Designing a minibinder against MxaH

The binder covers a patch of the MxaH protein, from a species of Advenella, that is made of helices and neighbouring loops. Arginines and acidic residues lie there alongside an exposed tryptophan and a methionine. The binder is a helical protein of 74 residues.

Target sequence, which may be one domain of the protein: MVLLAAILSGCGEEPQEDPVLTAPTIVTQDDELTKDWLKREDNVDPAQWMAEKEAANDPAYDKEAATAEIRELLDRANENFVESARMIANRAVQLQNTLASKGINERARDIIVKLNSIKNPSIQSARFGALCQYYSTLREQGMSSDDALNTLSRHDASQMH

Starting binder sequence: QESEEINEEFKFYFDRLSDNYADEEKIEKRLRKLKKQGKLKPFRKYIEKYFSGEKGEELLFFIDKFIFKEDDDD

Here is the predicted structure of the unmutated complex.
Amino acid sequence: MVLLAAILSGCGEEPQEDPVLTAPTIVTQDDELTKDWLKREDNVDPAQWMAEKEAANDPAYDKEAATAEIRELLDRANENFVESARMIANRAVQLQNTLASKGINERARDIIVKLNSIKNPSIQSARFGALCQYYSTLREQGMSSDDALNTLSRHDASQMH
Amino acid sequence: QESEEINEEFKFYFDRLSDNYADEEKIEKRLRKLKKQGKLKPFRKYIEKYFSGEKGEELLFFIDKFIFKEDDDD
């Protein structure tokens, strides 16, 4: 079995386009990693998905190291928020994209670190997504990242909306 | 009484919209209808209050995405 695969691999990649489903999309072999958001039935590691987005085809990017770092961040956030690691990743990427559309550039992984660092007892049982919305609102109003985080740390974030 | 009718309507929308095979375009159409009726924010609060779990979190994700698009450049 392995012997047969090795002989065929001597030609390099499996040349014939396996198959067909690759033809219409010119595809990347990582279609699962290019998704806009991760569904429950997707069998994709959220940390790998986030790392792939950060890589943006940069050949110097160390995807394995980034995946490990992001996985640790997701696990830590999942301990503090009600959402699964998948939904925390979805929210962080959503916030990254929202802020980017307003000219504010923050990586999704940095958003996770920042929001998970908030020391506000009224937020311990909060949704990560709710913090994303509050943070987005404050940043869109012109607050710096630090000022937005201080606001969320000092006040009951539920009173923002 | 009106609040009970609104809750029944919100449960109906939640059940229809939280289906994992629902088309995103259909979700957006229904959310736009709720927004025109002034019911989108109340619907969001209803989900936060009564529905935890991945179906609820996914629908909140879509509602927040929709709100951003409707308040932003299209």

The structures and binding effects described here are computed, and none has been measured. Each mutant is made from the running best, initially the starting binder, and compared with it. Changes are always to the binder, and the residues that a binder position touches are always the target's.

The first mutant has A to K at position 22 and E to Q at position 57. Loop residue A22 has no steady contact, while E57, in helix 4, rests against the target's E83, M87 and R127 and forms a salt bridge with R127. Swapping these in is predicted to give a stronger binder, which becomes the running best. K22 lies against the target's K39 and pairs with E41. Q57 loses R127 but no longer holds a negative charge beside E83. Either change could contribute to the gain.

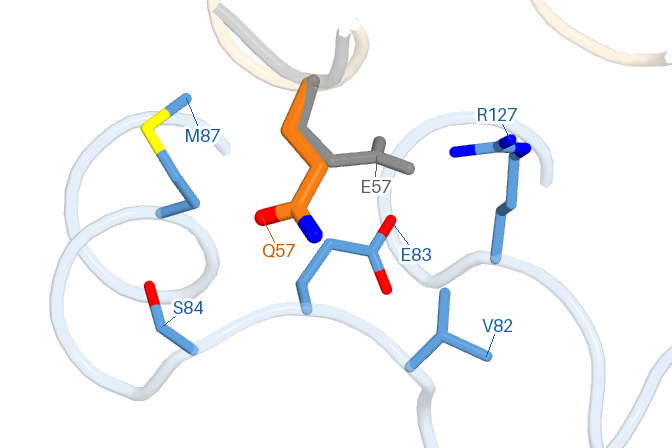
E to Q at position 57 near the target's E83, M87 and R127, with the old side chain gray, the new one orange and target residues blue. Dashes in these pictures mark polar contacts in a single prediction; the text goes by what most predictions agree on, which may be fewer bonds.

The next mutant has E to D at positions 24 and 58, and D to K at position 71. Only E58, in helix 4, has steady contacts, touching the target's M87 and forming salt bridges with R40 and R86. Predicted binding is far down against the running best. D58 keeps both bridges, D24 gains one to the target's K39, and K71 grazes E140. However, binder positions 51 and 60 lose hold of R127, and position 57 leaves M87, which may outweigh the new charge pair.

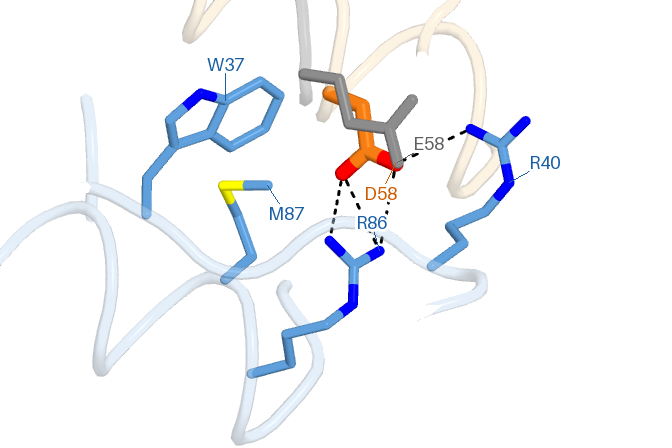
E to D at position 58, with the target's W37, R40, R86 and M87.

E to D at position 24, in helix 2, is then paired with D to Q at position 74, the binder's tip. Neither old residue has a steady contact. After these changes, the binder shows a large predicted loss in affinity. The new residues make no steady contact either. The binder's F68 and D72 part from the target's K102, but the contacts do not explain so large a loss.

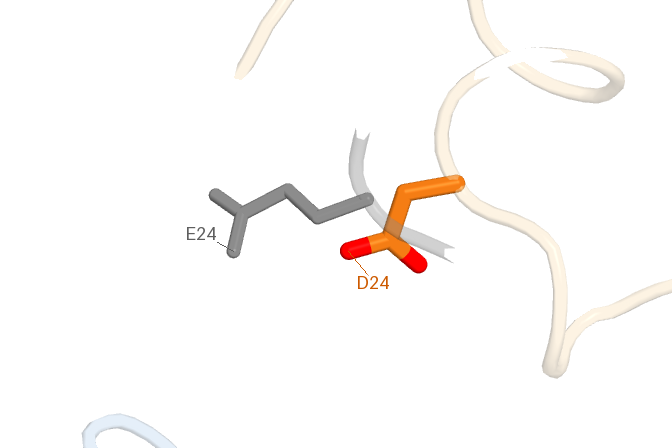
E to D at position 24, with no target residue close enough to draw.

Another mutant has R to Q at position 44 and F to Q at position 68. R44, in helix 3, sits near the like charge of the target's R91, and F68, in helix 4, lies on T98 and K102. The predicted binding outlook is strongly negative. Q44 has no steady contact and Q68 keeps only T98, while the binder's Y21 and L60 come away from the target's K39 and R127. Losing a hydrophobic side chain may cost more than easing the repulsion returns.

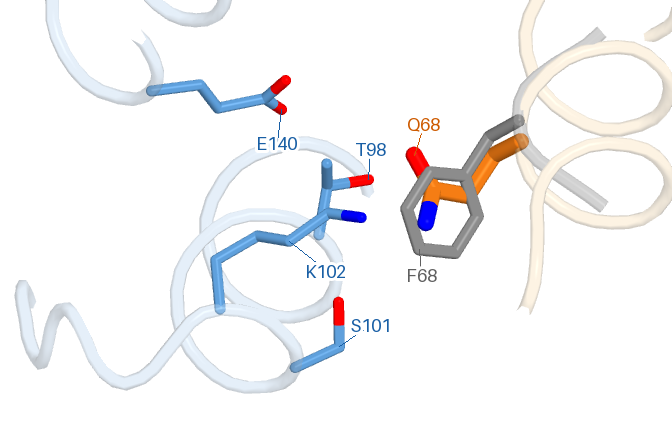
F to Q at position 68 near the target's T98 and K102, with the old binder laid onto the new pose.

L to A at position 60 comes with F to E at position 61, both in helix 4. L60 leans on the target's R127. F61 nestles among W37, M87, N90, R91 and Q94, with a backbone hydrogen bond to Q94. The computed verdict is strongly destabilizing for binding. The mutant has no reliable placement on the target. Putting a charge in the ring's pocket is probably costly, and alanine has little reach toward R127.

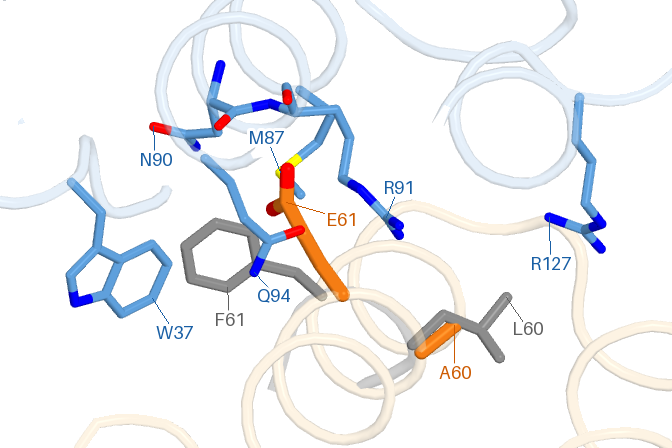
L to A at position 60 and F to E at position 61, overlaid on the earlier pose near the target's W37, M87, R91 and R127.

The following mutant has E to V at position 48 and E to D at position 58. E48, in helix 3, touches the target's R127 and shares a backbone hydrogen bond with it, while E58 contacts R40, R86 and M87. Following these changes, predicted binding is greatly reduced, and no dependable pose emerges. Valine removes an acid beside an arginine and suits helices less well, which may contribute.

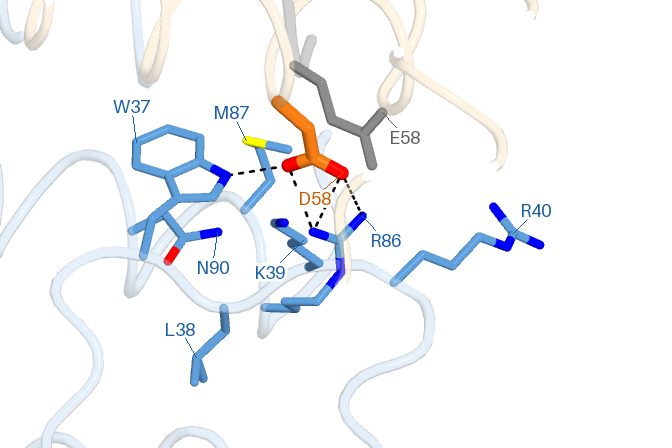
E to D at position 58, with target residues including R40, R86 and M87.

E to T at position 48 is combined with S to K at position 52 and E to V at position 70. E48 holds the target's R127, loop residue S52 just brushes it, and E70 has no steady contact. Swapping these in is expected to leave a much weaker binder. Its position on the target is uncertain. Removing an acid and adding a lysine near R127 plausibly creates repulsion.

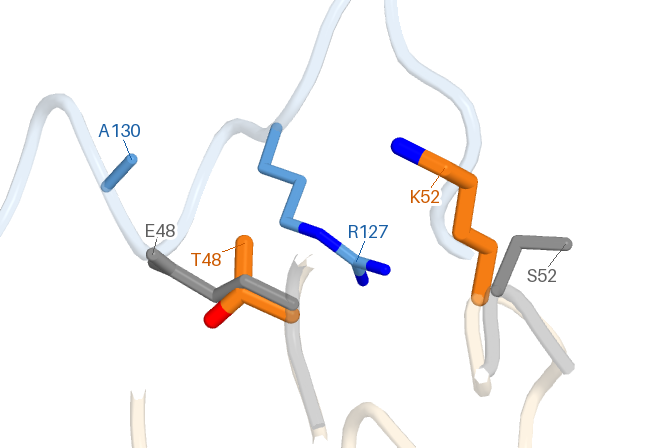
E to T at position 48 and S to K at position 52, overlaid on the earlier pose near the target's R127 and A130.

Helix 4 then takes E to R at position 54, L to Q at position 60 and F to Y at position 68. E54 touches the target's R40, hydrogen bonds to S84 and pairs with R86. L60 rests on R127, and F68 on T98 and K102. Modelled binding falls steeply against the running best, with no trustworthy pose. An arginine facing the target's R40 and R86 is an obvious suspect, though the other changes also make hydrophobic contacts more polar.

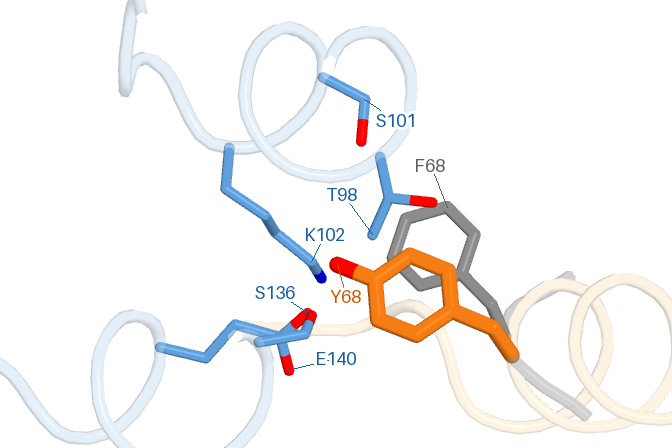
F to Y at position 68, overlaid on the earlier pose near the target's T98, K102 and E140.

The next mutant has R to E at position 16, F to L at position 62 and F to N at position 68. R16, in helix 1, has no steady contact. F62, in helix 4, lies on the target's W37, and F68 on T98 and K102. After these changes, computed affinity is far below the running best. The complex cannot be modelled with confidence. The small, polar asparagine may be a poor substitute for the ring at position 68.

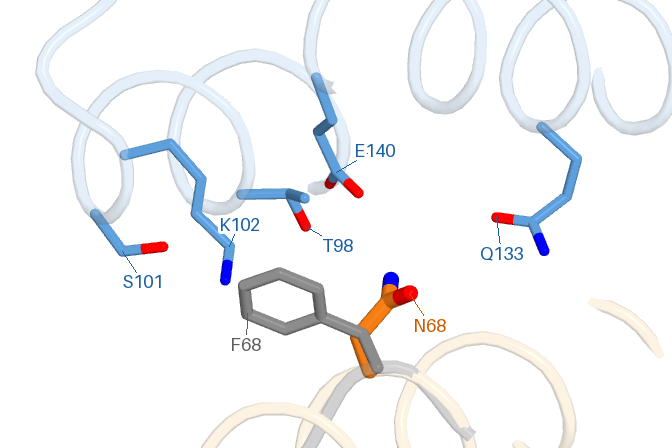
F to N at position 68, overlaid on the earlier pose near the target's T98, K102 and Q133.

E to F at position 28 comes with E to D at position 58 and F to L at position 62. E28, in helix 2, has no steady contact, E58 meets the target's R40, R86 and M87, and F62 meets W37. The predicted binding outlook is positive, and this becomes the running best. D58 keeps both salt bridges, L62 still covers W37, and F28 makes no steady contact. The binder's Y21 and E24 gain hydrogen bonds to the R40 backbone and W37 respectively, although K22 loses E41 and E54 loses S84. A better fit along this target loop may explain the gain. The changes at 58 and 62 both appeared in poorer mutants, so their effect likely depends on what accompanies them.

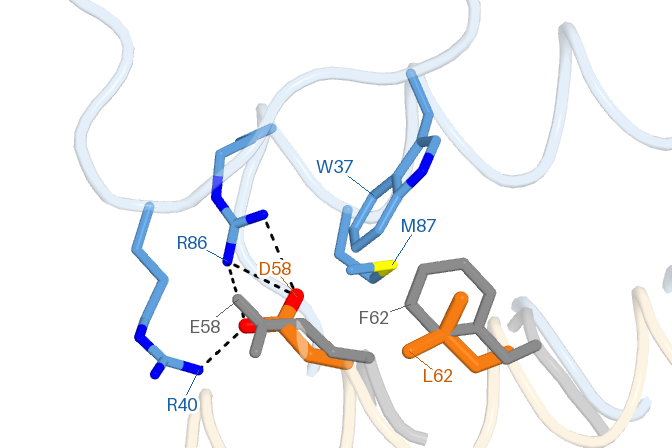
E to D at position 58 and F to L at position 62, with the target's W37, R40, R86 and M87.

Another mutant has E to P at position 24 and L to A at position 60. E24 now hydrogen bonds to the target's W37, close to the like charge of D36. L60 lies on R127 and has a backbone hydrogen bond to R91. The computed verdict is heavily destabilizing for binding, and no convincing pose remains. Proline cannot supply glutamate's side-chain hydrogen bond and may distort helix 2, while alanine offers R127 little surface.

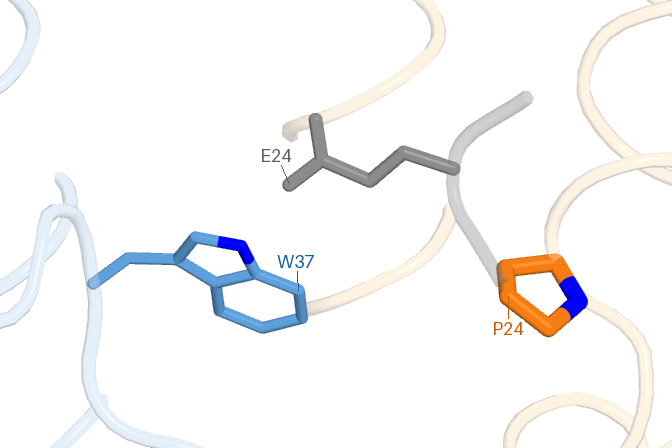
E to P at position 24, overlaid on the earlier pose beside the target's W37.

E to D at position 24 is joined by R to K at position 44 and K to V at position 65. E24 bonds to the target's W37, R44 sits near R91, and K65, in helix 4, pairs with D36. Following these changes, predicted binding is reduced. D24 turns to the target's K39, K44 grazes Q133, and V65 touches W37. These contacts apparently do not make up for the lost links to W37 and D36, or for the binder's F61 losing its backbone bond to Q94.

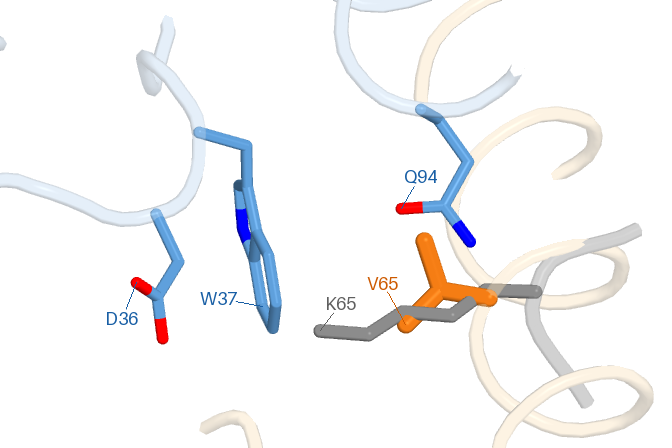
K to V at position 65, with the target's D36, W37 and Q94.

The following mutant has F to D at position 51 and F to L at position 68. Loop residue F51 only skims the target's R127, while F68 now lies on Q94 and T98. Swapping these in is predicted to leave about as good a binder, and the running best is kept. D51 gains a backbone hydrogen bond to R127, L68 touches only Q94, and the binder's F61 loses its backbone bond to Q94. The gains and losses may cancel.

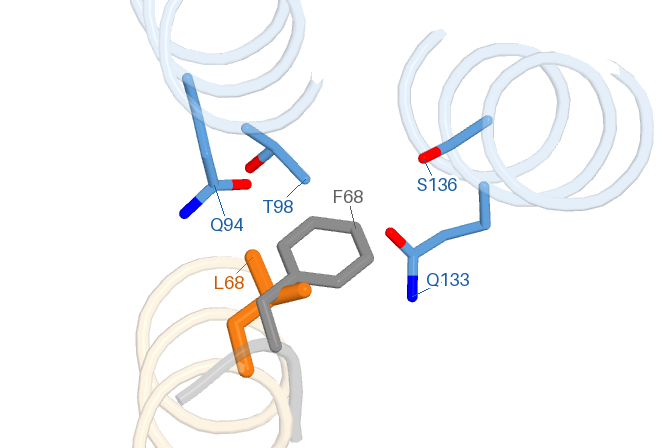
F to L at position 68, with the target's Q94, T98, Q133 and S136.

E to D at position 24 is next combined with Q to L at position 57 and F to V at position 61. E24 bonds to the target's W37, Q57 touches E83 and M87, and F61 fills the pocket between W37 and the helix bearing R91. Predicted binding is sharply down against the running best, with no settled pose. Valine is hydrophobic but probably too small for this pocket, though the other changes may share the cost.

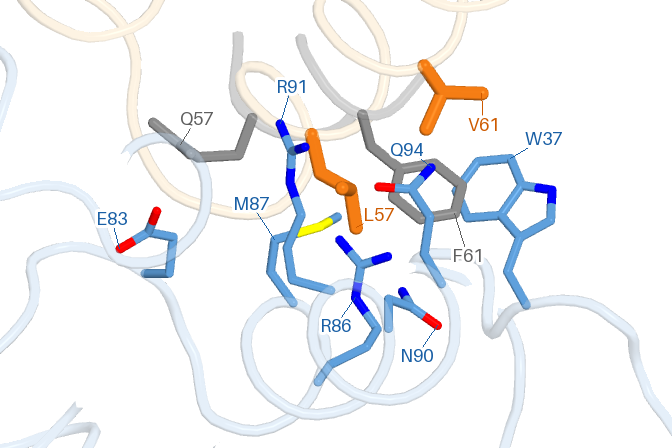
Q to L at position 57 and F to V at position 61, overlaid on the earlier pose near the target's W37, E83, M87 and R91.

F to E at position 51 comes with Q to D at position 57. F51 has only a glancing contact with the target's R127, and Q57 rests against E83 and M87. After these changes, the binder shows a predicted gain in affinity and becomes the running best. E51 makes a backbone hydrogen bond to R127. D57 stays on M87 and restores a salt bridge to R127, despite the nearby charge of E83. Extra negative charge around this arginine is the likely benefit.

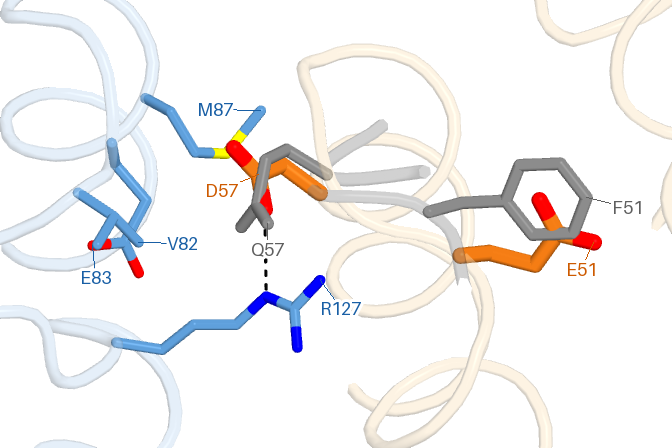
F to E at position 51 and Q to D at position 57, with the target's V82, E83, M87 and R127.

The next mutant has S to D at position 18, K to V at position 65 and F to D at position 68. S18, in helix 1, brushes the target's R40, K65 pairs with D36, and F68 lies on T98. The predicted binding outlook is very poor, and the binder has no reliable placement. Giving up the salt bridge while putting a charge in place of the ring may loosen this end of helix 4.

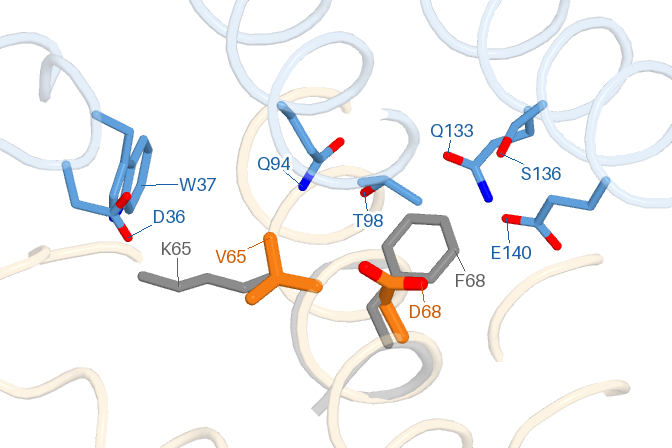
K to V at position 65 and F to D at position 68, overlaid on the earlier pose near the target's D36, W37, Q94 and T98.

Y to D at position 13, in helix 1, is paired with D to K at position 71, in helix 4. Neither old residue has a steady contact. The computed verdict is roughly neutral for binding, and the running best stays. D13 remains clear of the target, while K71 pairs with E140. An exposed salt bridge at the rim probably adds little.

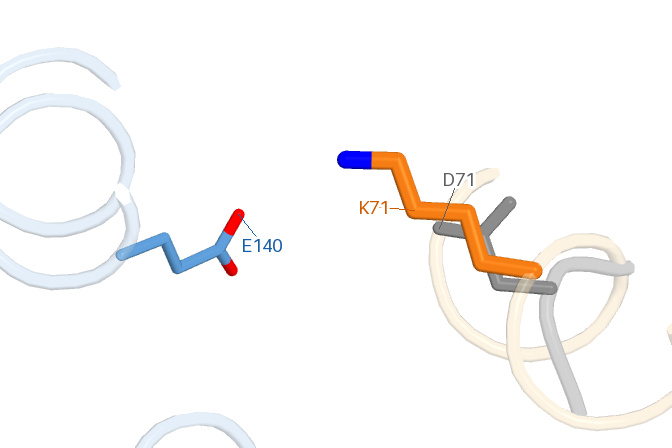
D to K at position 71, with the target's E140.

The best design overall carries A to K at position 22, E to F at 28, F to E at 51, E to D at 57 and 58, and F to L at 62. Its modelled interface is confident, and it is predicted to bind far better than the starting binder.

Final binder sequence: QESEEINEEFKFYFDRLSDNYKDEEKIFKRLRKLKKQGKLKPFRKYIEKYESGEKGDDLLFLIDKFIFKEDDDD

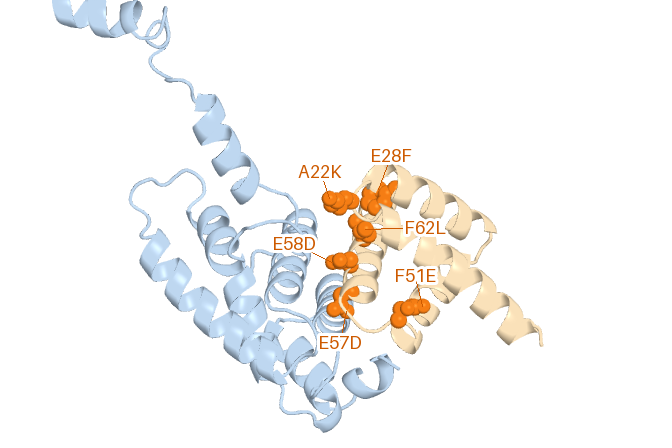
The whole final complex, with the target pale blue, the binder pale orange and side chains that differ from the start as orange spheres.

The predictions favor an interface carried by the binder's helix 4. They favor phenylalanine at position 61, in the pocket formed by the target's W37, M87, N90, R91 and Q94, with leucine at 60 against R127 and a hydrophobic residue at 62 against W37. Position 68 appears to need phenylalanine or leucine. Around this core, acids suit the target's arginines: 54 and 58 face R40 and R86, 64 faces R91, and 48, 51 and 57 surround R127. The binder's Y21, E24 and K65 hold the target loop from D36 to E41.

The predictions disfavor shrinking or charging position 61, replacing the leucine at 60, making 68 polar, and losing the glutamate at 24, 48 or 54 or the lysine at 65. Every mutant combines changes, so these preferences are inferences, firmest where a pattern recurs.